Researcher: An arginine stands beside a patch of leucines on this target, a HAD-IA family hydrolase from Neptunomonas. The starting design, a 76-residue minibinder, meets that arginine with a glutamate.

Target sequence: MTTPTRAAVLFDLDGTLLDSALDFHAIVNALLIEHNRSPVTYDFLKSEVSEGARAMLCHAFALPADNKLIEALLVELLARYETQVCDHAMMFPGMDELLLHLEAAGIPWGIVTNKPRRFSETILHKLALHSRCSVLVCPEDVTHTKPDPESLYLACRLTHTCTTSSIYIGDHLRDIDAGNRANMFTIGALYGYIRANENTATWNADHYVTDVEQIWPVIREQTGLNLCT

Starting design: MIKNIKEFLKELYEEVAKTGSPKEGQMETLRELLKEGKNKEELLELVESLADFIFFGDIEALEKAKEILKKIIEKN

In silico complex, binder last:
Amino acid sequence: MTTPTRAAVLFDLDGTLLDSALDFHAIVNALLIEHNRSPVTYDFLKSEVSEGARAMLCHAFALPADNKLIEALLVELLARYETQVCDHAMMFPGMDELLLHLEAAGIPWGIVTNKPRRFSETILHKLALHSRCSVLVCPEDVTHTKPDPESLYLACRLTHTCTTSSIYIGDHLRDIDAGNRANMFTIGALYGYIRANENTATWNADHYVTDVEQIWPVIREQTGLNLCT
Amino acid sequence: MIKNIKEFLKELYEEVAKTGSPKEGQMETLRELLKEGKNKEELLELVESLADFIFFGDIEALEKAKEILKKIIEKN
Repeated sequence: MTTPTRAAVLFDLDGTLLDSALDFHAIVNALLIEHNRSPVTYDFLKSEVSEGARAMLCHAFALPADNKLIEALLVELLARYETQVCDHAMMFPGMDELLLHLEAAGIPWGIVTNKPRRFSETILHKLALHSRCSVLVCPEDVTHTKPDPESLYLACRLTHTCTTSSIYIGDHLRDIDAGNRANMFTIGALYGYIRANENTATWNADHYVTDVEQIWPVIREQTGLNLCT
Repeated sequence: MIKNIKEFLKELYEEVAKTGSPKEGQMETLRELLKEGKNKEELLELVESLADFIFFGDIEALEKAKEILKKIIEKN
């Protein structure tokens, strides 16, 4: 007679649980309007999120990276960031339903992120997730950030769960690499901030999803298999 | 003078890393430094790295910003 192993479901924050680039989009549109240019849609800007702030400005303004206006806009981005912390960011569509499924099934869920604790805690409070989240692991909690598996080991220790029975979900190679090195089941979130030329097949995730609604069936199957031991 | 520039950049980095925000007046001073042209390329790299940290919590970008700051300090 063996006790069933207990699993956690762990998420990266930005680009996986949270559509955080919505905050950036709002600031970029304000800058476009101030420079007598038309605002852009979020979908237009989203394609460059994985390339960083300069790439997003160049894309939005249709200007080269060495243009003097882009240089000035980078300075303005730094000056205006107060509106970025979850003023517009929200969970990806379907994510709250997924979290409710996990909670109803008694599966602890948590966040393992390279985002500093101060910002991550602000986001959890603004989204009313603080009391629902079983664990938040930030860079300050570990010696080595992802792709090192240290933060995932810590999350499982704090939730009293087994790493080899647990699941990590992320939208970047560093997330999948961290999960694989921790011997976790890994899900690649292809609905996140994926570079246009990224070859995600080379990540070696155990499963890939193109929207949040596809995640719960995978979790149910994986945790049902683990519970049968 | 050089000491004041080094101290200003350290304070800017620390404030952004701690709070995610420059203090009042720091951006004006940064714009003045950029107008002077000394270390302009490194200063723009610092600004870009801090912006990437602020928007995406990119700790690698914050680490890059720290190395850029170190480089500027060593040059002066």

What kind of evidence do we have?

Modeller: All structures and binding effects here are computed, and none is an experimental measurement. Each design is compared with the reference, the best design so far, which is initially the starting sequence.

Researcher: In the binder's third helix, L44 packs against target E71. What does L44R do?

Modeller: Predicted binding is essentially unchanged, so the reference stays. R44 also rests against E71 but forms no salt bridge, while binder K40 loses its own bridge to that glutamate. Placing opposite charges near each other does not ensure that they pair.

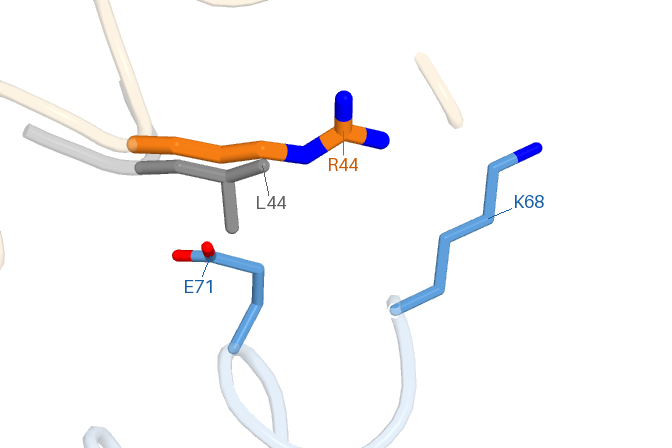
L44R near target K68 and E71, with the old side chain gray, the new one orange and target residues blue. Here and below, any dashes link polar atoms that lie close in one sampled model; a bond that most other predictions lack is treated as absent in the text.

Researcher: Farther along that helix, binder F55 touches target F24, I27 and L77. How does F55L fare?

Modeller: It is favored by the calculation and becomes the reference. L55 keeps F24 and L77, exchanges I27 for Y81, and makes a backbone hydrogen bond to target K115. The smaller side chain probably settles more comfortably into this hydrophobic pocket.

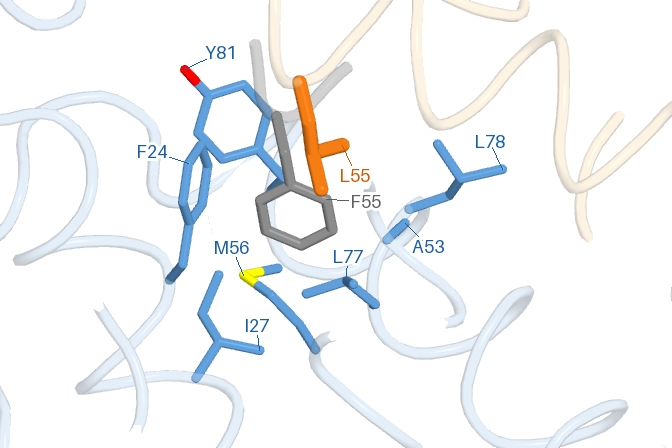
F55L among target F24, I27, L77 and Y81.

Researcher: Binder E48, also in the third helix, lies against target R54 and forms a salt bridge with it. What about E48A?

Modeller: It scores about level with the reference and is not kept. Alanine still touches R54 but cannot pair with its charge. The bridge apparently contributes little overall, as often happens where water competes for charged groups.

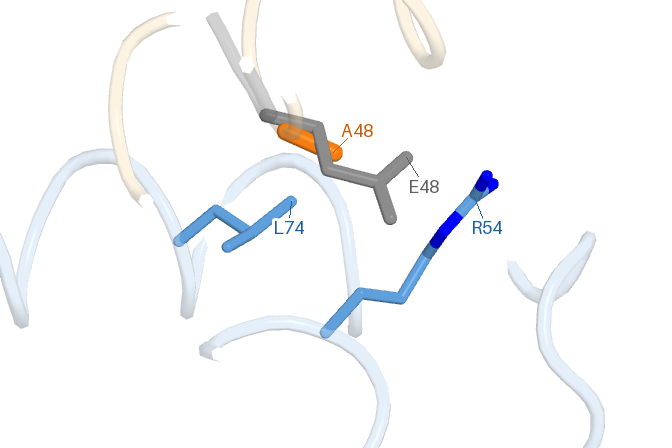
E48A beside target R54 and L74.

Researcher: Binder L55 sits against target F24, L77 and Y81. What happens with L55I?

Modeller: Predicted affinity is lower, so leucine stays. I55 retains those partners and adds L78, but binder I54 loses target Y81, and binder M27 loses target V75. Isoleucine branches next to the backbone, which may disturb the surrounding fit.

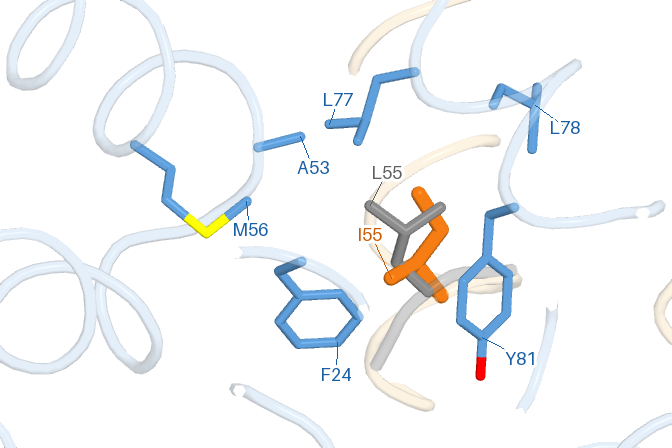
L55I with target F24, L77, L78 and Y81.

Researcher: Binder E48 still pairs with target R54. How does E48F compare?

Modeller: This design scores above the reference and replaces it, carrying F55L along. F48 packs against target A53, R54, I70 and L74, and binder D58 gains a salt bridge to target R174. Since removing the charge with alanine makes little difference, the gain likely comes from the ring covering nonpolar surface.

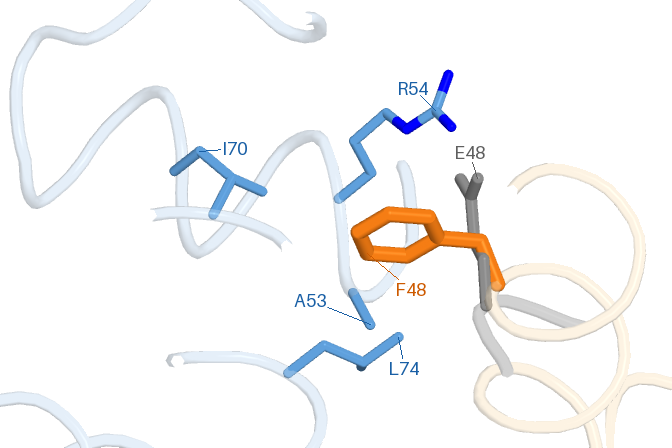
E48F with target A53, R54, I70 and L74.

Researcher: One helical turn on, binder A51 contacts target L74 and L78. What is the result of A51V?

Modeller: The calculation disfavors it, and alanine remains. V51 touches L74 but not L78, while binder F48 loses target I70 and binder D52 loses target G52. There seems to be too little room for a branched side chain here.

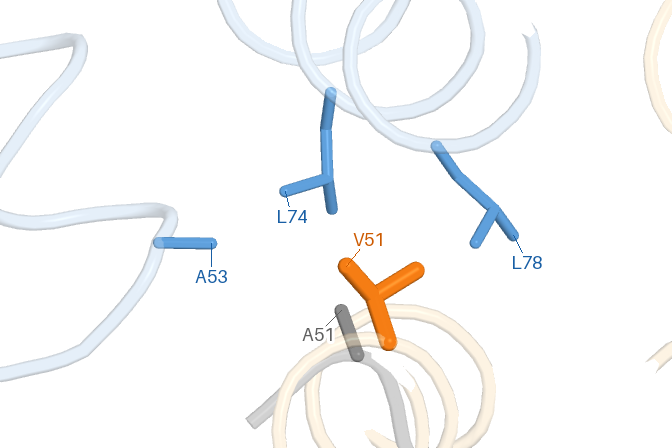
A51V near target A53, L74 and L78.

Researcher: With F48 in place, binder L55 contacts target F24, L77, L78 and Y81. What does L55I do in this setting?

Modeller: Predicted binding is sharply reduced, and the reference stands. I55 has the same packing partners, plus a backbone hydrogen bond to target K115, so the contacts do not explain the drop. Isoleucine's shape or its weaker preference for helices may be responsible.

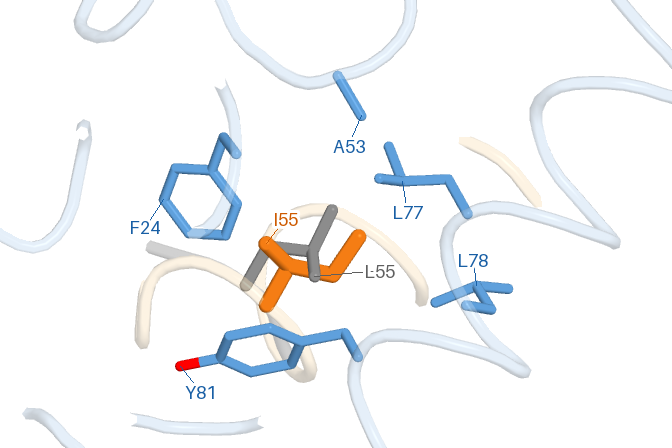
L55I surrounded by target F24, L77, L78 and Y81.

Researcher: And L55F, starting from that same leucine and its pocket contacts?

Modeller: It scores below the reference and is dropped. F55 adds target A53 and the backbone bond to K115, but binder A51, D52 and D58 lose contacts with target L74, G52 and R174, respectively. The ring may fit only at its neighbours' expense.

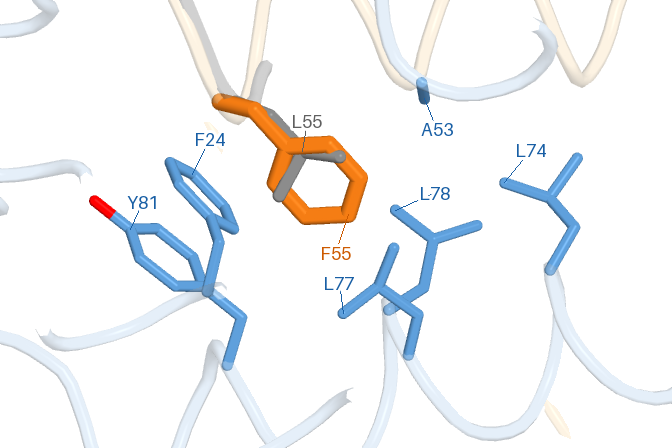
L55F with target F24, A53, L77, L78 and Y81.

Researcher: In the binder's second helix, R31 packs on target V75 and forms a salt bridge with E76. How does R31W do?

Modeller: Predicted affinity falls, so arginine is retained. W31 lies against target E71, A72 and V75, but the E76 bridge is gone, as is the one between binder D58 and target R174. This acidic stretch plausibly suits a positive charge better than a bulky ring.

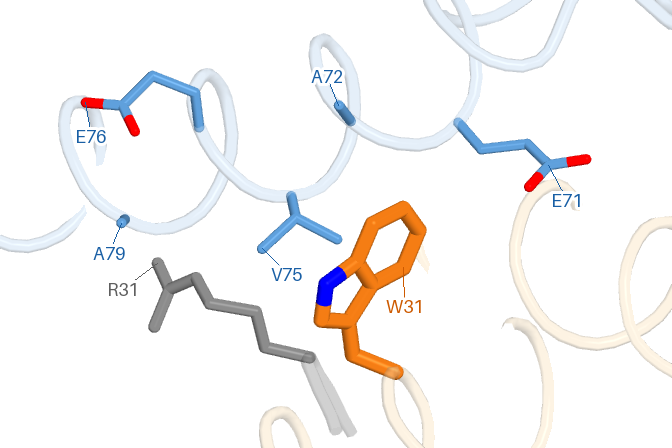
R31W beside target E71, A72, V75 and E76.

Researcher: In a binder loop, S21 hydrogen-bonds to target E82 and R118. What comes of S21K?

Modeller: The calculation shows no clear preference, so serine stays. K21 forms a salt bridge with E82, but it also lies against R118, bringing like charges together. Attraction and repulsion may roughly cancel.

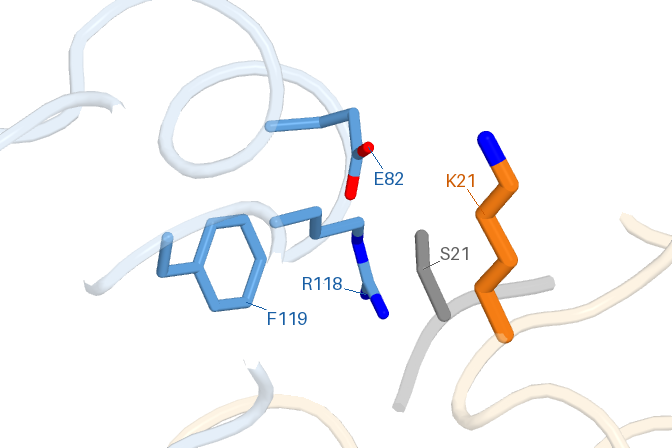
S21K near target E82, R118 and F119.

Researcher: Binder L34, in the second helix, only grazes target E71 and V75. What about L34M?

Modeller: Predicted binding is improved, and M34 joins F48 and L55 in the reference. It packs against both E71 and V75, probably because its longer, flexible chain spans the gap. Binder M27 trades target V75 for A79, and binder E41 gains a salt bridge to target R54.

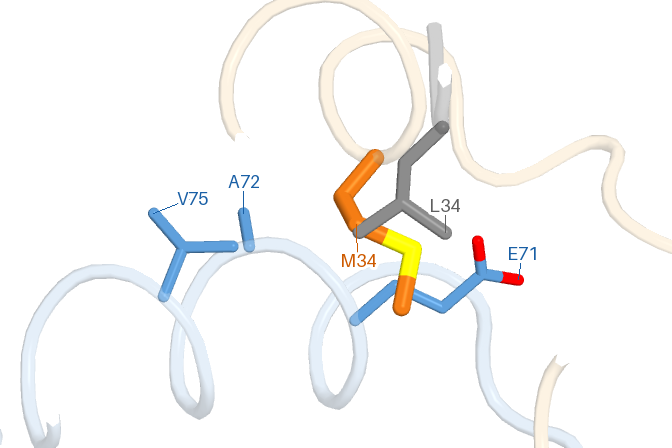
L34M with target E71, A72 and V75.

Researcher: Binder S21 now hydrogen-bonds just to target E82. How does S21Y fare?

Modeller: It scores far below the reference and is discarded. Y21 keeps a hydrogen bond to E82 and packs on E82 and F119, but the binder shifts on the target, and binder M34 and N39 both lose target E71. A rigid ring may be harder to accommodate here than serine or flexible lysine.

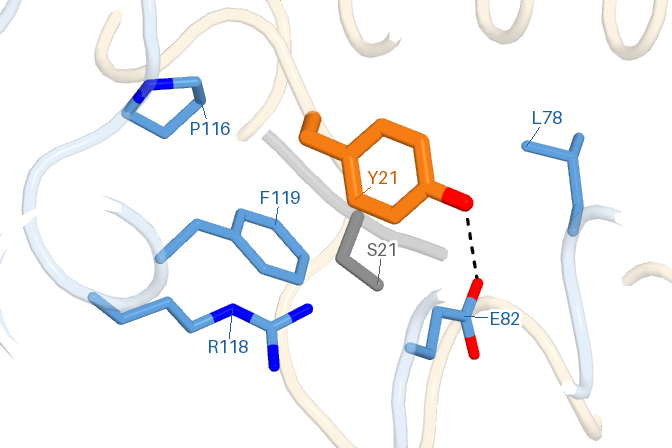
S21Y near target E82, R118 and F119.

Researcher: Binder L55 contacts target F24, L77, L78 and Y81, with its backbone bonded to K115. What does L55Y do?

Modeller: It is strongly disfavored by the calculation, so leucine remains. Y55 gains A53 but loses L78 and the K115 bond, and binder M34 and N39 again lose target E71. Tyrosine probably combines phenylalanine's excess bulk with a hydroxyl that is costly to bury.

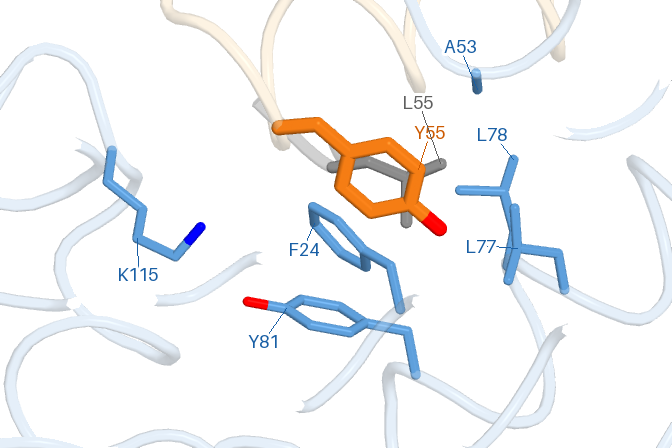
L55Y with target F24, A53, L77, Y81 and K115.

Researcher: The binder's loop residue G20 makes only glancing contact with target P116 and F119. What happens with G20L?

Modeller: Predicted affinity is much lower, and glycine stays. L20 reaches target P116, P139 and E140, but binder S21, M27 and M34 lose target E82, A79 and E71, respectively. The loop may need glycine's small size or backbone freedom.

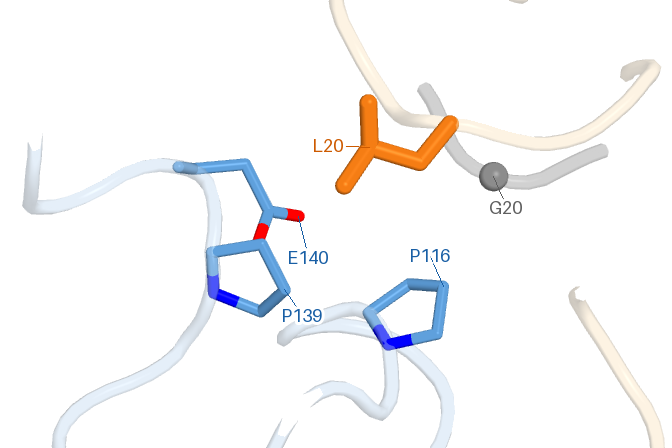
G20L beside target P116, P139 and E140.

Researcher: In the loop after the binder's third helix, D58 forms a salt bridge with target R174. How does D58N compare?

Modeller: Predicted binding stays about the same, as does the reference. Neutral N58 hardly reaches R174, and the other contacts hold, suggesting that this bridge is dispensable.

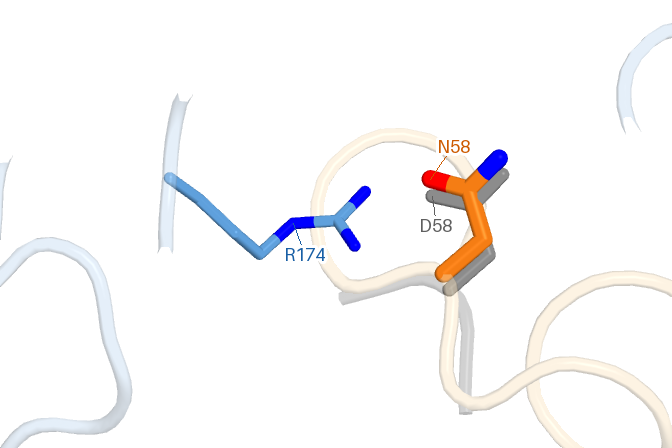
D58N next to target R174.

Researcher: Binder F48 covers target A53, R54, I70 and L74. What is the effect of F48E?

Modeller: Predicted binding is greatly reduced, so phenylalanine stays. E48 restores its salt bridge to R54 and touches L74, but gives up A53 and I70. Binder E41 also loses its bridge to R54, and binder A51 and D52 lose packing contacts. Charge pairing apparently cannot replace the ring's coverage.

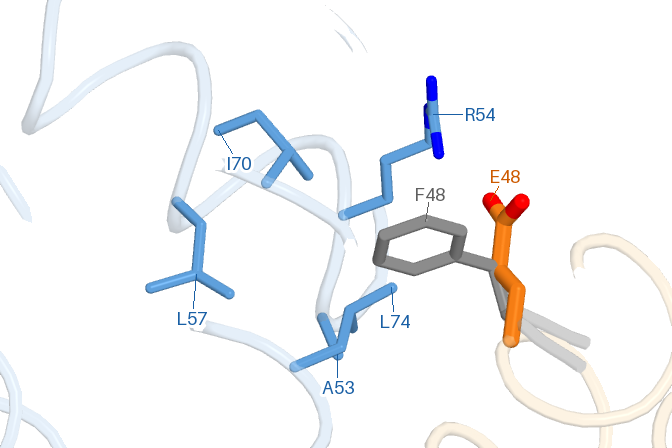
F48E with target A53, R54, I70 and L74.

Researcher: Which design comes out best overall?

Modeller: The one carrying L34M/E48F/F55L. It scores far above the starting design, and its interface is predicted with confidence.

Final design: MIKNIKEFLKELYEEVAKTGSPKEGQMETLRELMKEGKNKEELLELVFSLADFILFGDIEALEKAKEILKKIIEKN

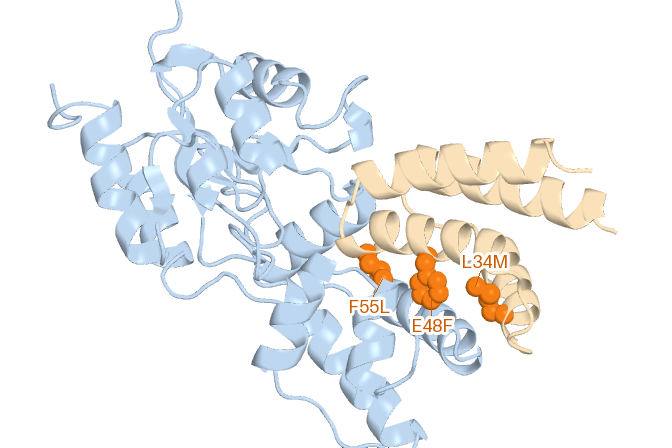
The whole final complex, with the target pale blue, the binder pale orange and side chains that differ from the start as orange spheres.

Researcher: So what does this target want from a binder?

Modeller: The predictions favor closely fitted hydrophobic packing, centred on the binder's third helix. They prefer leucine at 55, in the pocket formed by target F24, L77, L78 and Y81, and phenylalanine at 48, over target A53, R54, I70 and L74. Between them, small alanine suits position 51. Binder F53, I54 and F56 extend the modelled interface, though no mutation probes them.

In the second helix, the predictions favor methionine at 34, reaching target E71 and V75, and arginine over tryptophan at 31, beside target E76. The salt bridges from binder positions 48 and 58 appear to add little.

They argue against isoleucine, phenylalanine or tyrosine at 55, valine at 51, leucine at 20 and tyrosine at 21. Here, extra bulk is predicted to help where it covers open surface or closes a gap, and to hurt where it unsettles the rest of the interface.